A tryptophan on a strand of gamma-interferon-inducible lysosomal thiol reductase, from Galerucinae beetles, marks the site where a 66-residue minibinder is modelled to dock. All structures and binding effects described here are computed, and none is measured.

Target sequence: MKGKAINFLVLFSCLWLSEQAQVKVSVYYEVLCPDSIDFISNQFHPTYKDLKDYIDVEFIPYGHASETNITGQWAFTCQHGPAECFGNAFHSCVLALNSDKIKTENFVYCSMSSSDPASLQIIEQCLDKADLVWKTIKNCYFSNEYVKYLIQNGEKTRAAENTSFIPTIVLNDKFSQENQDDALSDFRKLICKTLNYEPKECKEEGIKLILA

Starting binder: QLSKKEIAEEVVKAFKKSKFLKDPNKFFESEEFKKLAKKLKLKEVQFAGMPGDDGNPPIFIQPPDQ

Predicted starting complex, target first:
Amino acid sequence: MKGKAINFLVLFSCLWLSEQAQVKVSVYYEVLCPDSIDFISNQFHPTYKDLKDYIDVEFIPYGHASETNITGQWAFTCQHGPAECFGNAFHSCVLALNSDKIKTENFVYCSMSSSDPASLQIIEQCLDKADLVWKTIKNCYFSNEYVKYLIQNGEKTRAAENTSFIPTIVLNDKFSQENQDDALSDFRKLICKTLNYEPKECKEEGIKLILA
Amino acid sequence: QLSKKEIAEEVVKAFKKSKFLKDPNKFFESEEFKKLAKKLKLKEVQFAGMPGDDGNPPIFIQPPDQ
């Protein structure tokens, strides 16, 4: 830091960013869960396209999976089979190794809205489309580095207040069944309501509410 | 009824006691495993990725439906 004037400008920029309203959205999901696919494809992504500046997304692929280690041997169960474990592992690598939320959301959407979210070819195509590096993610999986990221997602899922239904949607680290139900029925409306309809992208939602 | 974690533990224990530690894909073809899979009502199992520090890749399992 070169001086007090430079520190003042940096503090002013940080203060301006902290004044922008945001909602943290945690999405606990499974890569081959039909309800997870539907939510991410038809509710989350269309909302995120318009409201990404107001949403801090966290994707947690694991769901009702489980893990065990006996004498160094890892095993995972996945509700929709080994292909789901594979998909969850690749998504875990992408999310752990890439901090750009726009790029990682584009990847998650591309994968989840595809004909086969667990296809290696589709995963590679979706990484390329999202401007993410395939070689990094390939190496994460085939080196077994993914194991620690998948376990971390399992720990997050177990630590969450209520993940009985997958997908689970949590706003600002506070689960409520009302928010869960609202997210699954009209996620855009839930986000706009949480933001008090202040974003200009929520004006249509506010107008509909008044006229109803 | 066994939890999903207990099912995974039974699969790993059976593998570790088997004669197939150096040829793990043959374990899933064995009569020992076929008997266990029928008992546990497993739908699908495979080894995944590359061998870890113990020399074997992780195991991915589809447990029975509830």

That tryptophan is target W74. The binder's second strand pairs with the target's, I59 and I61 making backbone hydrogen bonds to target W74, F76 and C78. Between them, binder F60 rests among target F76, P82, C85, F86 and Y146. The binder's first helix lies along target T68, I70 and Q73, and a binder loop approaches target N144. This is the best design so far as the trials begin.

## Trial 1: Loop and second strand

The changes are G49S+I59V+I61V+P63I. Verdict: a large predicted loss. Binder I59 originally packs against target Q73 and A75, and I61 and P63 against target T77, while G49 only grazes the site. The variant finds no reliable placement. Valine suits strands but offers less packing surface, which may matter, though no single change can be blamed.

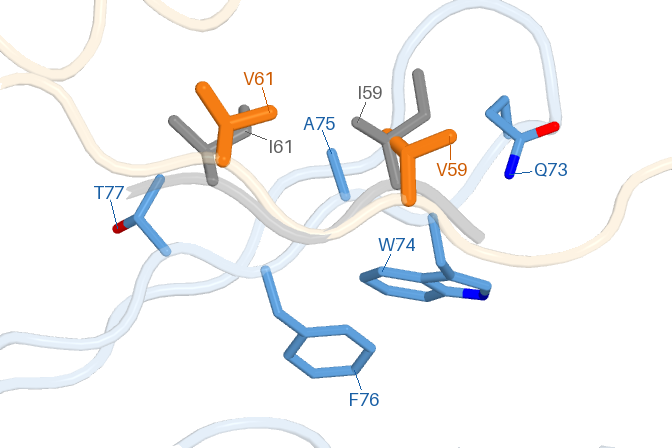
Binder I59V+I61V beside target Q73 to T77, with old side chains gray, new ones orange and target residues blue. Dashes in these pictures mark polar contacts in a single prediction; the discussion ignores those that don't recur across predictions.

## Trial 2: Helix position 8

With A8I, the binder is expected to fall far behind the best design so far. The alanine sits lightly over target T68, A75 and T77. Isoleucine packs on target T68 and I70, but binder K4 loses its hydrogen bonds to target H64 and Q79, and binder K16 leaves target Q73. The branched side chain may wedge the helix away from its other partners.

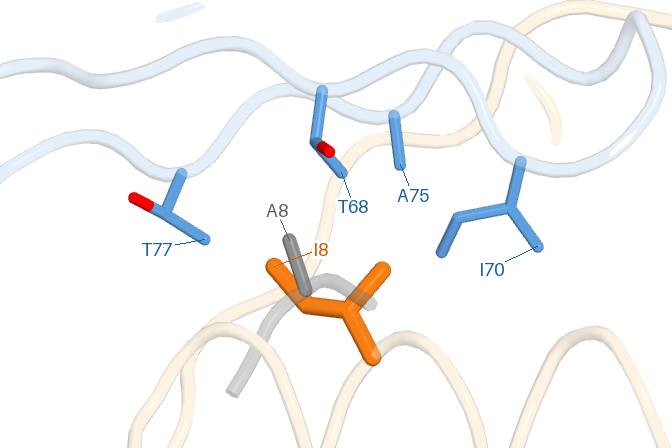
Binder A8I with target T68, I70, A75 and T77.

## Trial 3: Helix and strand end

The predicted effect of E10K+V12L+Q62F+P63L on binding is strongly negative. Binder E10 has no steady partner, but V12 originally meets target I70 and Q73, Q62 meets H80 and G81, and P63 meets T77. With three contacting residues enlarged at once, the model cannot settle on a complex, and the cause stays unresolved.

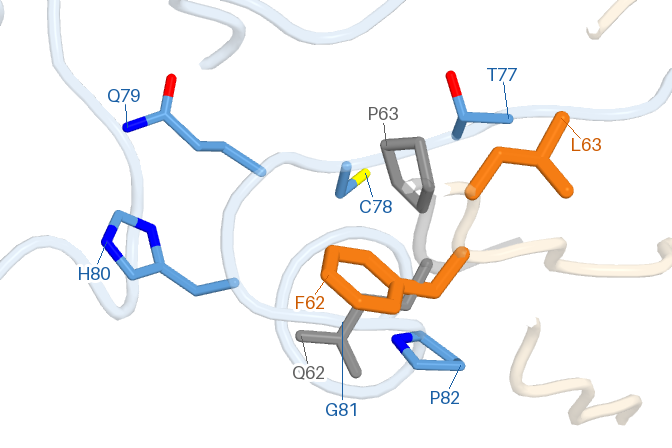
Binder Q62F+P63L beside target T77 to P82.

## Trial 4: Loop position 48

Modelling A48P suggests much poorer binding. Both residues only brush target Y141 and Y146. Binder N56 gains contact with target G72, but the backbone hydrogen bond from binder M50 to target N144 disappears. Proline restricts backbone angles and lacks an amide hydrogen, so it plausibly distorts the loop.

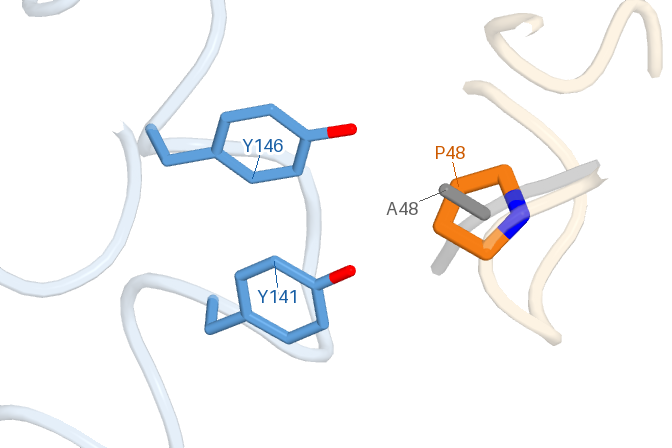
Binder A48P near target Y141 and Y146.

## Trial 5: Strand position 62

The change is Q62V. Verdict: a large loss in predicted binding. The binder's glutamine lies against target H80 and G81, and with valine no dependable docking emerges. This target loop may need a flexible, polar neighbour, and valine is neither.

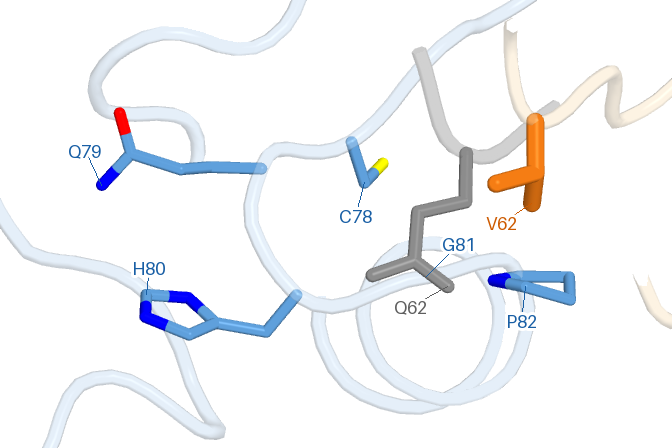
Binder Q62V beside target C78 to P82.

## Trial 6: Arginine in the helix

Carrying A8R, the binder is predicted to underperform the best design so far by a wide margin. Where alanine hardly reaches the target, arginine hydrogen-bonds to target S66, T68 and T77 and packs across their neighbours. Meanwhile binder K4 loses target H64 and T77, and binder Q62 loses target H80. As with isoleucine, new local contacts seem to displace more useful ones.

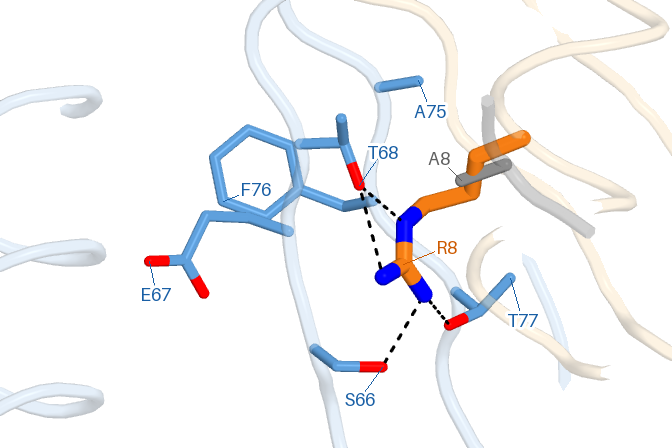
Binder A8R among target S66, E67, T68, A75, F76 and T77.

## Trial 7: Helix start and second strand

The computed effect of K4N+A8S+I61A+Q62R is strongly negative, and no trustworthy complex forms. Binder K4 originally reaches target H64, T77 and Q79, which the shorter asparagine may not manage. Alanine at 61 removes most of the side chain covering target T77, and arginine puts a charge beside target H80. Their individual costs, and that of A8S, cannot be separated.

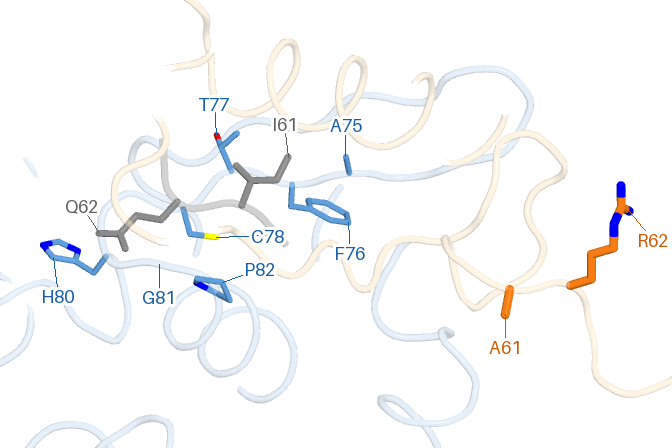
Binder I61A+Q62R laid onto the earlier design's pose, with target A75 to C78 and H80 to P82.

## Trial 8: An aromatic at position 62

Modelling Q62F points to far weaker binding. The glutamine's fit against target H80 and G81 gives way to an uncertain placement of the whole binder. Since both valine and phenylalanine fare badly alone, the likely problem is trading a slender polar side chain for a stiffer hydrophobic one.

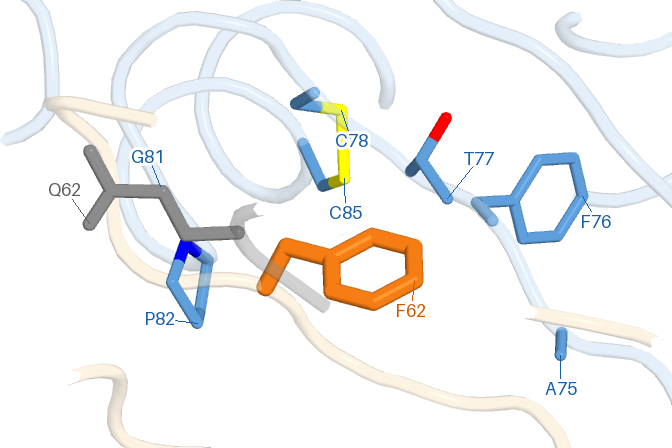
Binder Q62F laid onto the earlier design's pose, near target F76, C78, G81, P82 and C85.

## Trial 9: Helix, loop and strand

The changes are E9T+N56P+P58L+I61T. Verdict: a large predicted loss, with no credible docking. Beforehand, binder E9 packs on target T68 and I70, P58 on W74 and N144, and I61 on T77, while N56 skims Q73. Moving a proline could reshape the approach to the paired strand, but the threonines could also be responsible.

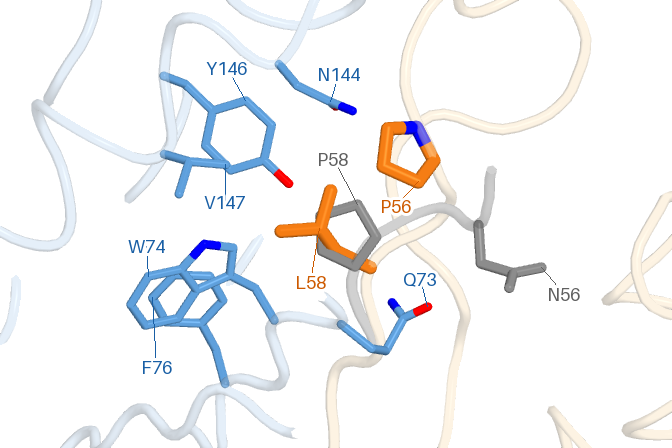
Binder P58L+N56P near target Q73, W74, F76, N144, Y146 and V147.

## Trial 10: Helix position 12

With V12I, the binder is expected to track the best design so far closely. Isoleucine keeps valine's contacts with target I70 and Q73 and adds A75. Binder E9 gains a hydrogen bond to target T68, and binder Q62 gains one to the backbone of target Q79, as binder K4 loses its own to Q79. The extra carbon appears to fit without clear benefit, and the change is set aside.

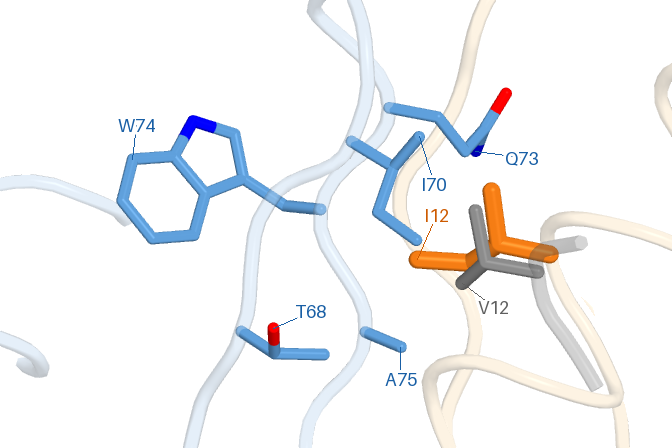
Binder V12I with target T68, I70 and Q73 to A75.

## Trial 11: Leucine in the helix

The effect of A8L on predicted binding is sharply negative. Alanine's light touch on target T68, A75 and T77 is replaced by no convincing arrangement at all. Leucine generally favors helices, so its result, alongside those of isoleucine and arginine, suggests a shortage of room.

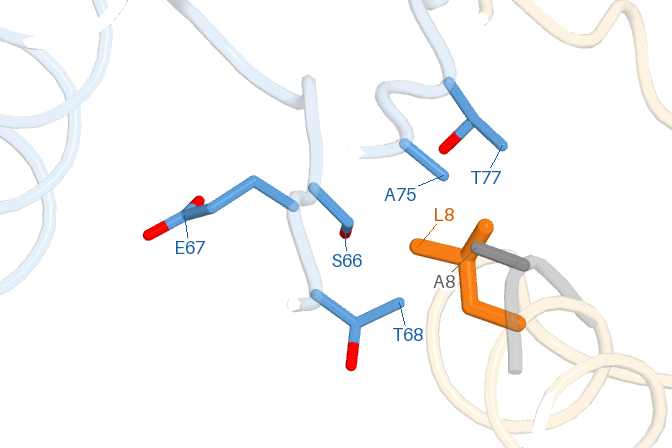
Binder A8L near target S66 to T68, A75 and T77.

## Trial 12: Strand position 59

Modelling I59W suggests greatly weakened binding. The binder's isoleucine packs on target Q73 and A75 while its backbone pairs with W74 and F76. With tryptophan, the binder has no well-defined position. The broad indole ring may keep the strands from coming within hydrogen-bonding distance.

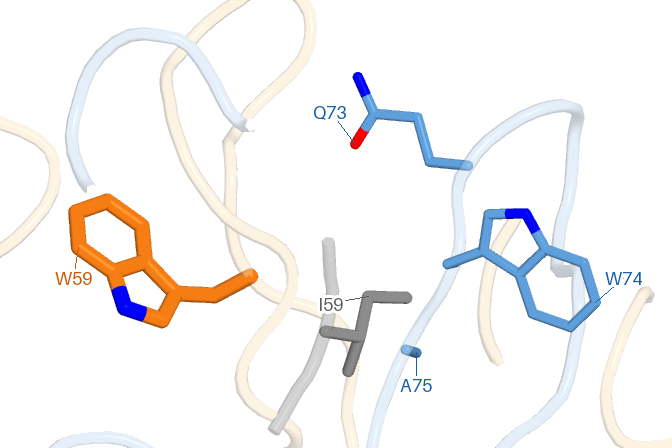
Binder I59W beside target Q73, W74 and A75.

## Trial 13: Loop position 52

The change is G52E. Verdict: a clear predicted loss. The binder's glycine grazes target N144, whereas glutamate finds no lasting partner. Binder M50 loses its backbone bond to target N144, and binder P58 slips off target W74. Glycine may allow a turn that glutamate adopts less easily.

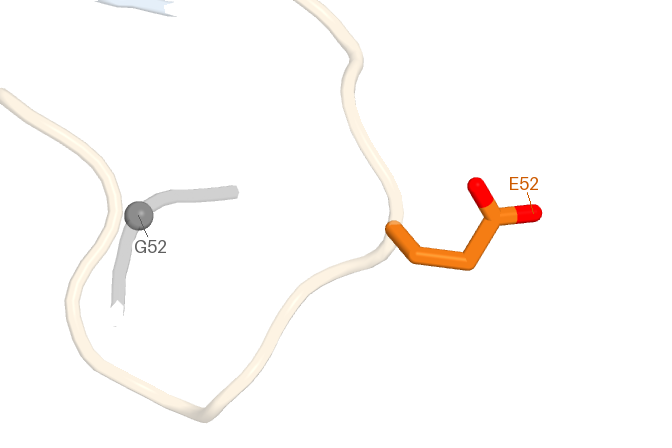
Binder G52E, with the old binder laid onto the new pose and no target residue close enough to draw.

## Trial 14: Strand position 60

As long as F60H is included, the binder is predicted to trail the best design so far badly. Histidine retains phenylalanine's contacts with target F76, P82, C85 and Y146 and adds a hydrogen bond to Y146, but loses F86. That bond apparently cannot compensate for placing a smaller, polar ring in a largely hydrophobic pocket.

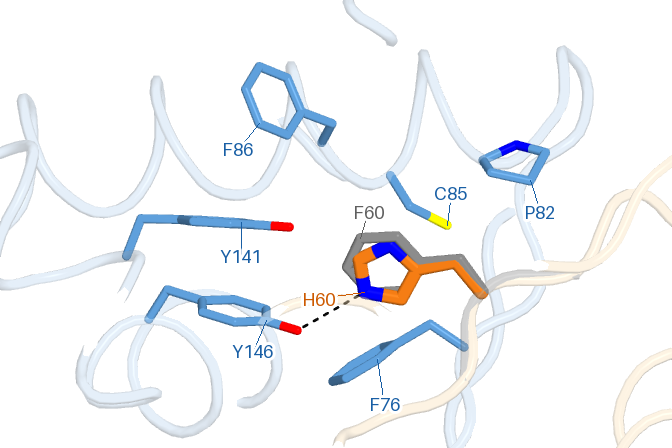
Binder F60H among target F76, P82, C85, F86, Y141 and Y146.

## Trial 15: Loop position 49

The modelled effect of G49F is strongly negative. Glycine lies lightly against target Y141 and N144; with phenylalanine the binder shifts, and the ring merely brushes target Q73 and F86. Binder M50 moves onto target F76, C85 and F86, while binder K4 loses H64, T77 and Q79. The original arrangement probably cannot accommodate the ring.

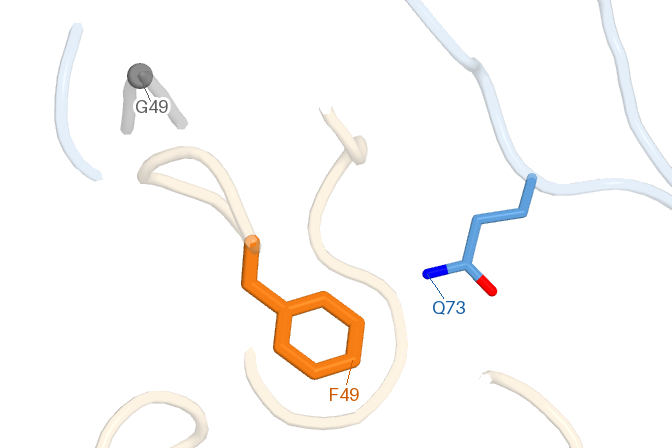
Binder G49F near target Q73, with the old binder laid onto the new pose.

## Trial 16: The first strand

Modelling Q46K suggests clearly better binding. Lysine, like glutamine, packs on target P82, for which its long hydrocarbon stem is suitable. Elsewhere, binder K16 bonds to the backbone of target T71, the backbone of binder A48 bonds to target Y141, and binder P58 reaches target F76, although binder M50 loses its bond to target N144. The local contact does not explain the gain, which may reflect a subtle reseating. This variant becomes the best design so far.

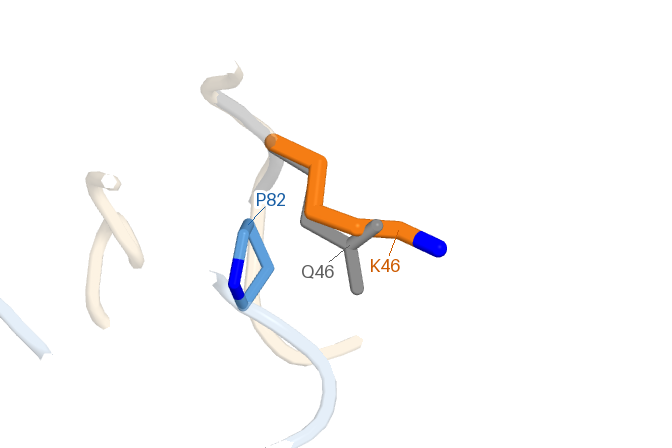
Binder Q46K against target P82.

## Trial 17: First strand and loop

The changes, made on the Q46K design, are K46E+A48R+N56M+P57V. Verdict: a clear predicted loss. Binder position 46 still packs on target P82, and 57 keeps its backbone bond to target Q73. The new arginine adds contact with target F86, and the methionine engages target Q73, W74 and N144. However, binder P58 trades target W74 and F76 for N144. That lost aromatic packing or the charge reversal at 46 could be responsible, and the Q46K design stays.

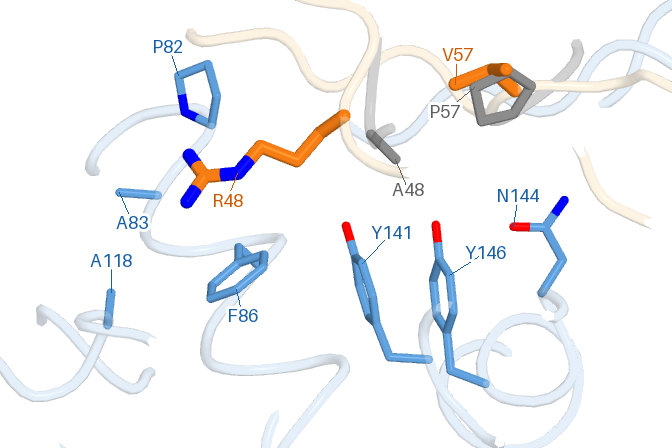
Binder A48R+P57V near target P82, F86, Y141, N144 and Y146.

## Trial 18: Helix and loop

With V12I+M50E+D53E+P57K, the binder is expected to clearly outbind the best design so far. Binder I12 extends valine's contacts to target T68 and A75. Binder K57 keeps proline's backbone bond to target Q73, adds a hydrogen bond to the backbone of F142, and packs on N144. Positions 50 and 53 have little or no target contact before or after.

Binder A8 now packs on target T68 in place of E9, and binder N56 gains a backbone bond to target N144 as A48 loses its bond to Y141. V12I is about neutral in trial 10, which makes the loop changes plausible contributors, but none is isolated. All four changes are kept.

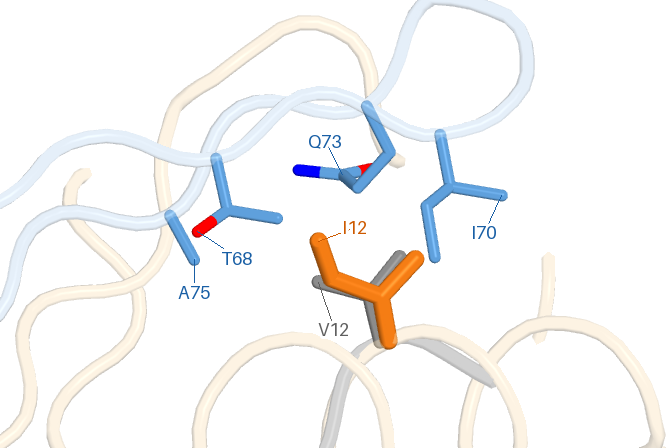
Binder V12I with target T68, I70, Q73 and A75.

## The resulting design

The best design overall carries V12I+Q46K+M50E+D53E+P57K. It is predicted to bind far better than the starting binder, with a confidently modelled interface.

Final binder: QLSKKEIAEEVIKAFKKSKFLKDPNKFFESEEFKKLAKKLKLKEVKFAGEPGEDGNKPIFIQPPDQ

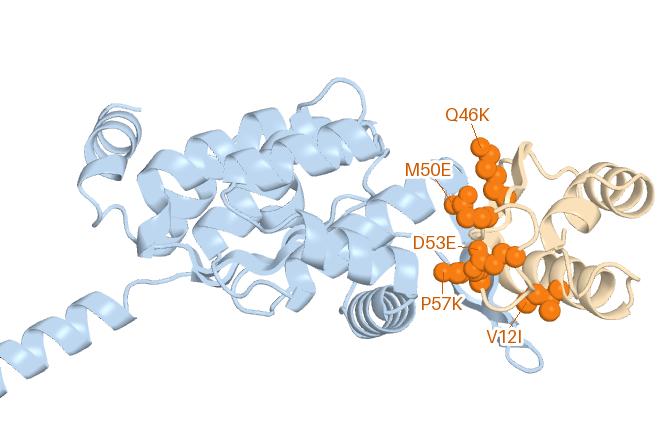
The final complex, with the target pale blue, the binder pale orange and side chains that differ from the start as orange spheres.

The predictions favor a binder strand that pairs with target W74, F76 and C78, with isoleucines at 59 and 61 flanking a phenylalanine at 60 that fills the hydrophobic pocket. They favor polar glutamine at 62 against target H80 and G81, and lysine at 46 over target P82. On the binder's helix, they favor K4 reaching target H64 and T77, a small residue at 8, and valine or isoleucine at 12. In its loop, they favor glycines at 49 and 52, P58 against target W74 and F76, and, more tentatively, lysine at 57.

They argue against bulk at binder positions 8, 49 and 59, a polar ring at 60, hydrophobic replacements at 62, and proline at 48. Added contacts are a poor trade here when they unseat existing ones.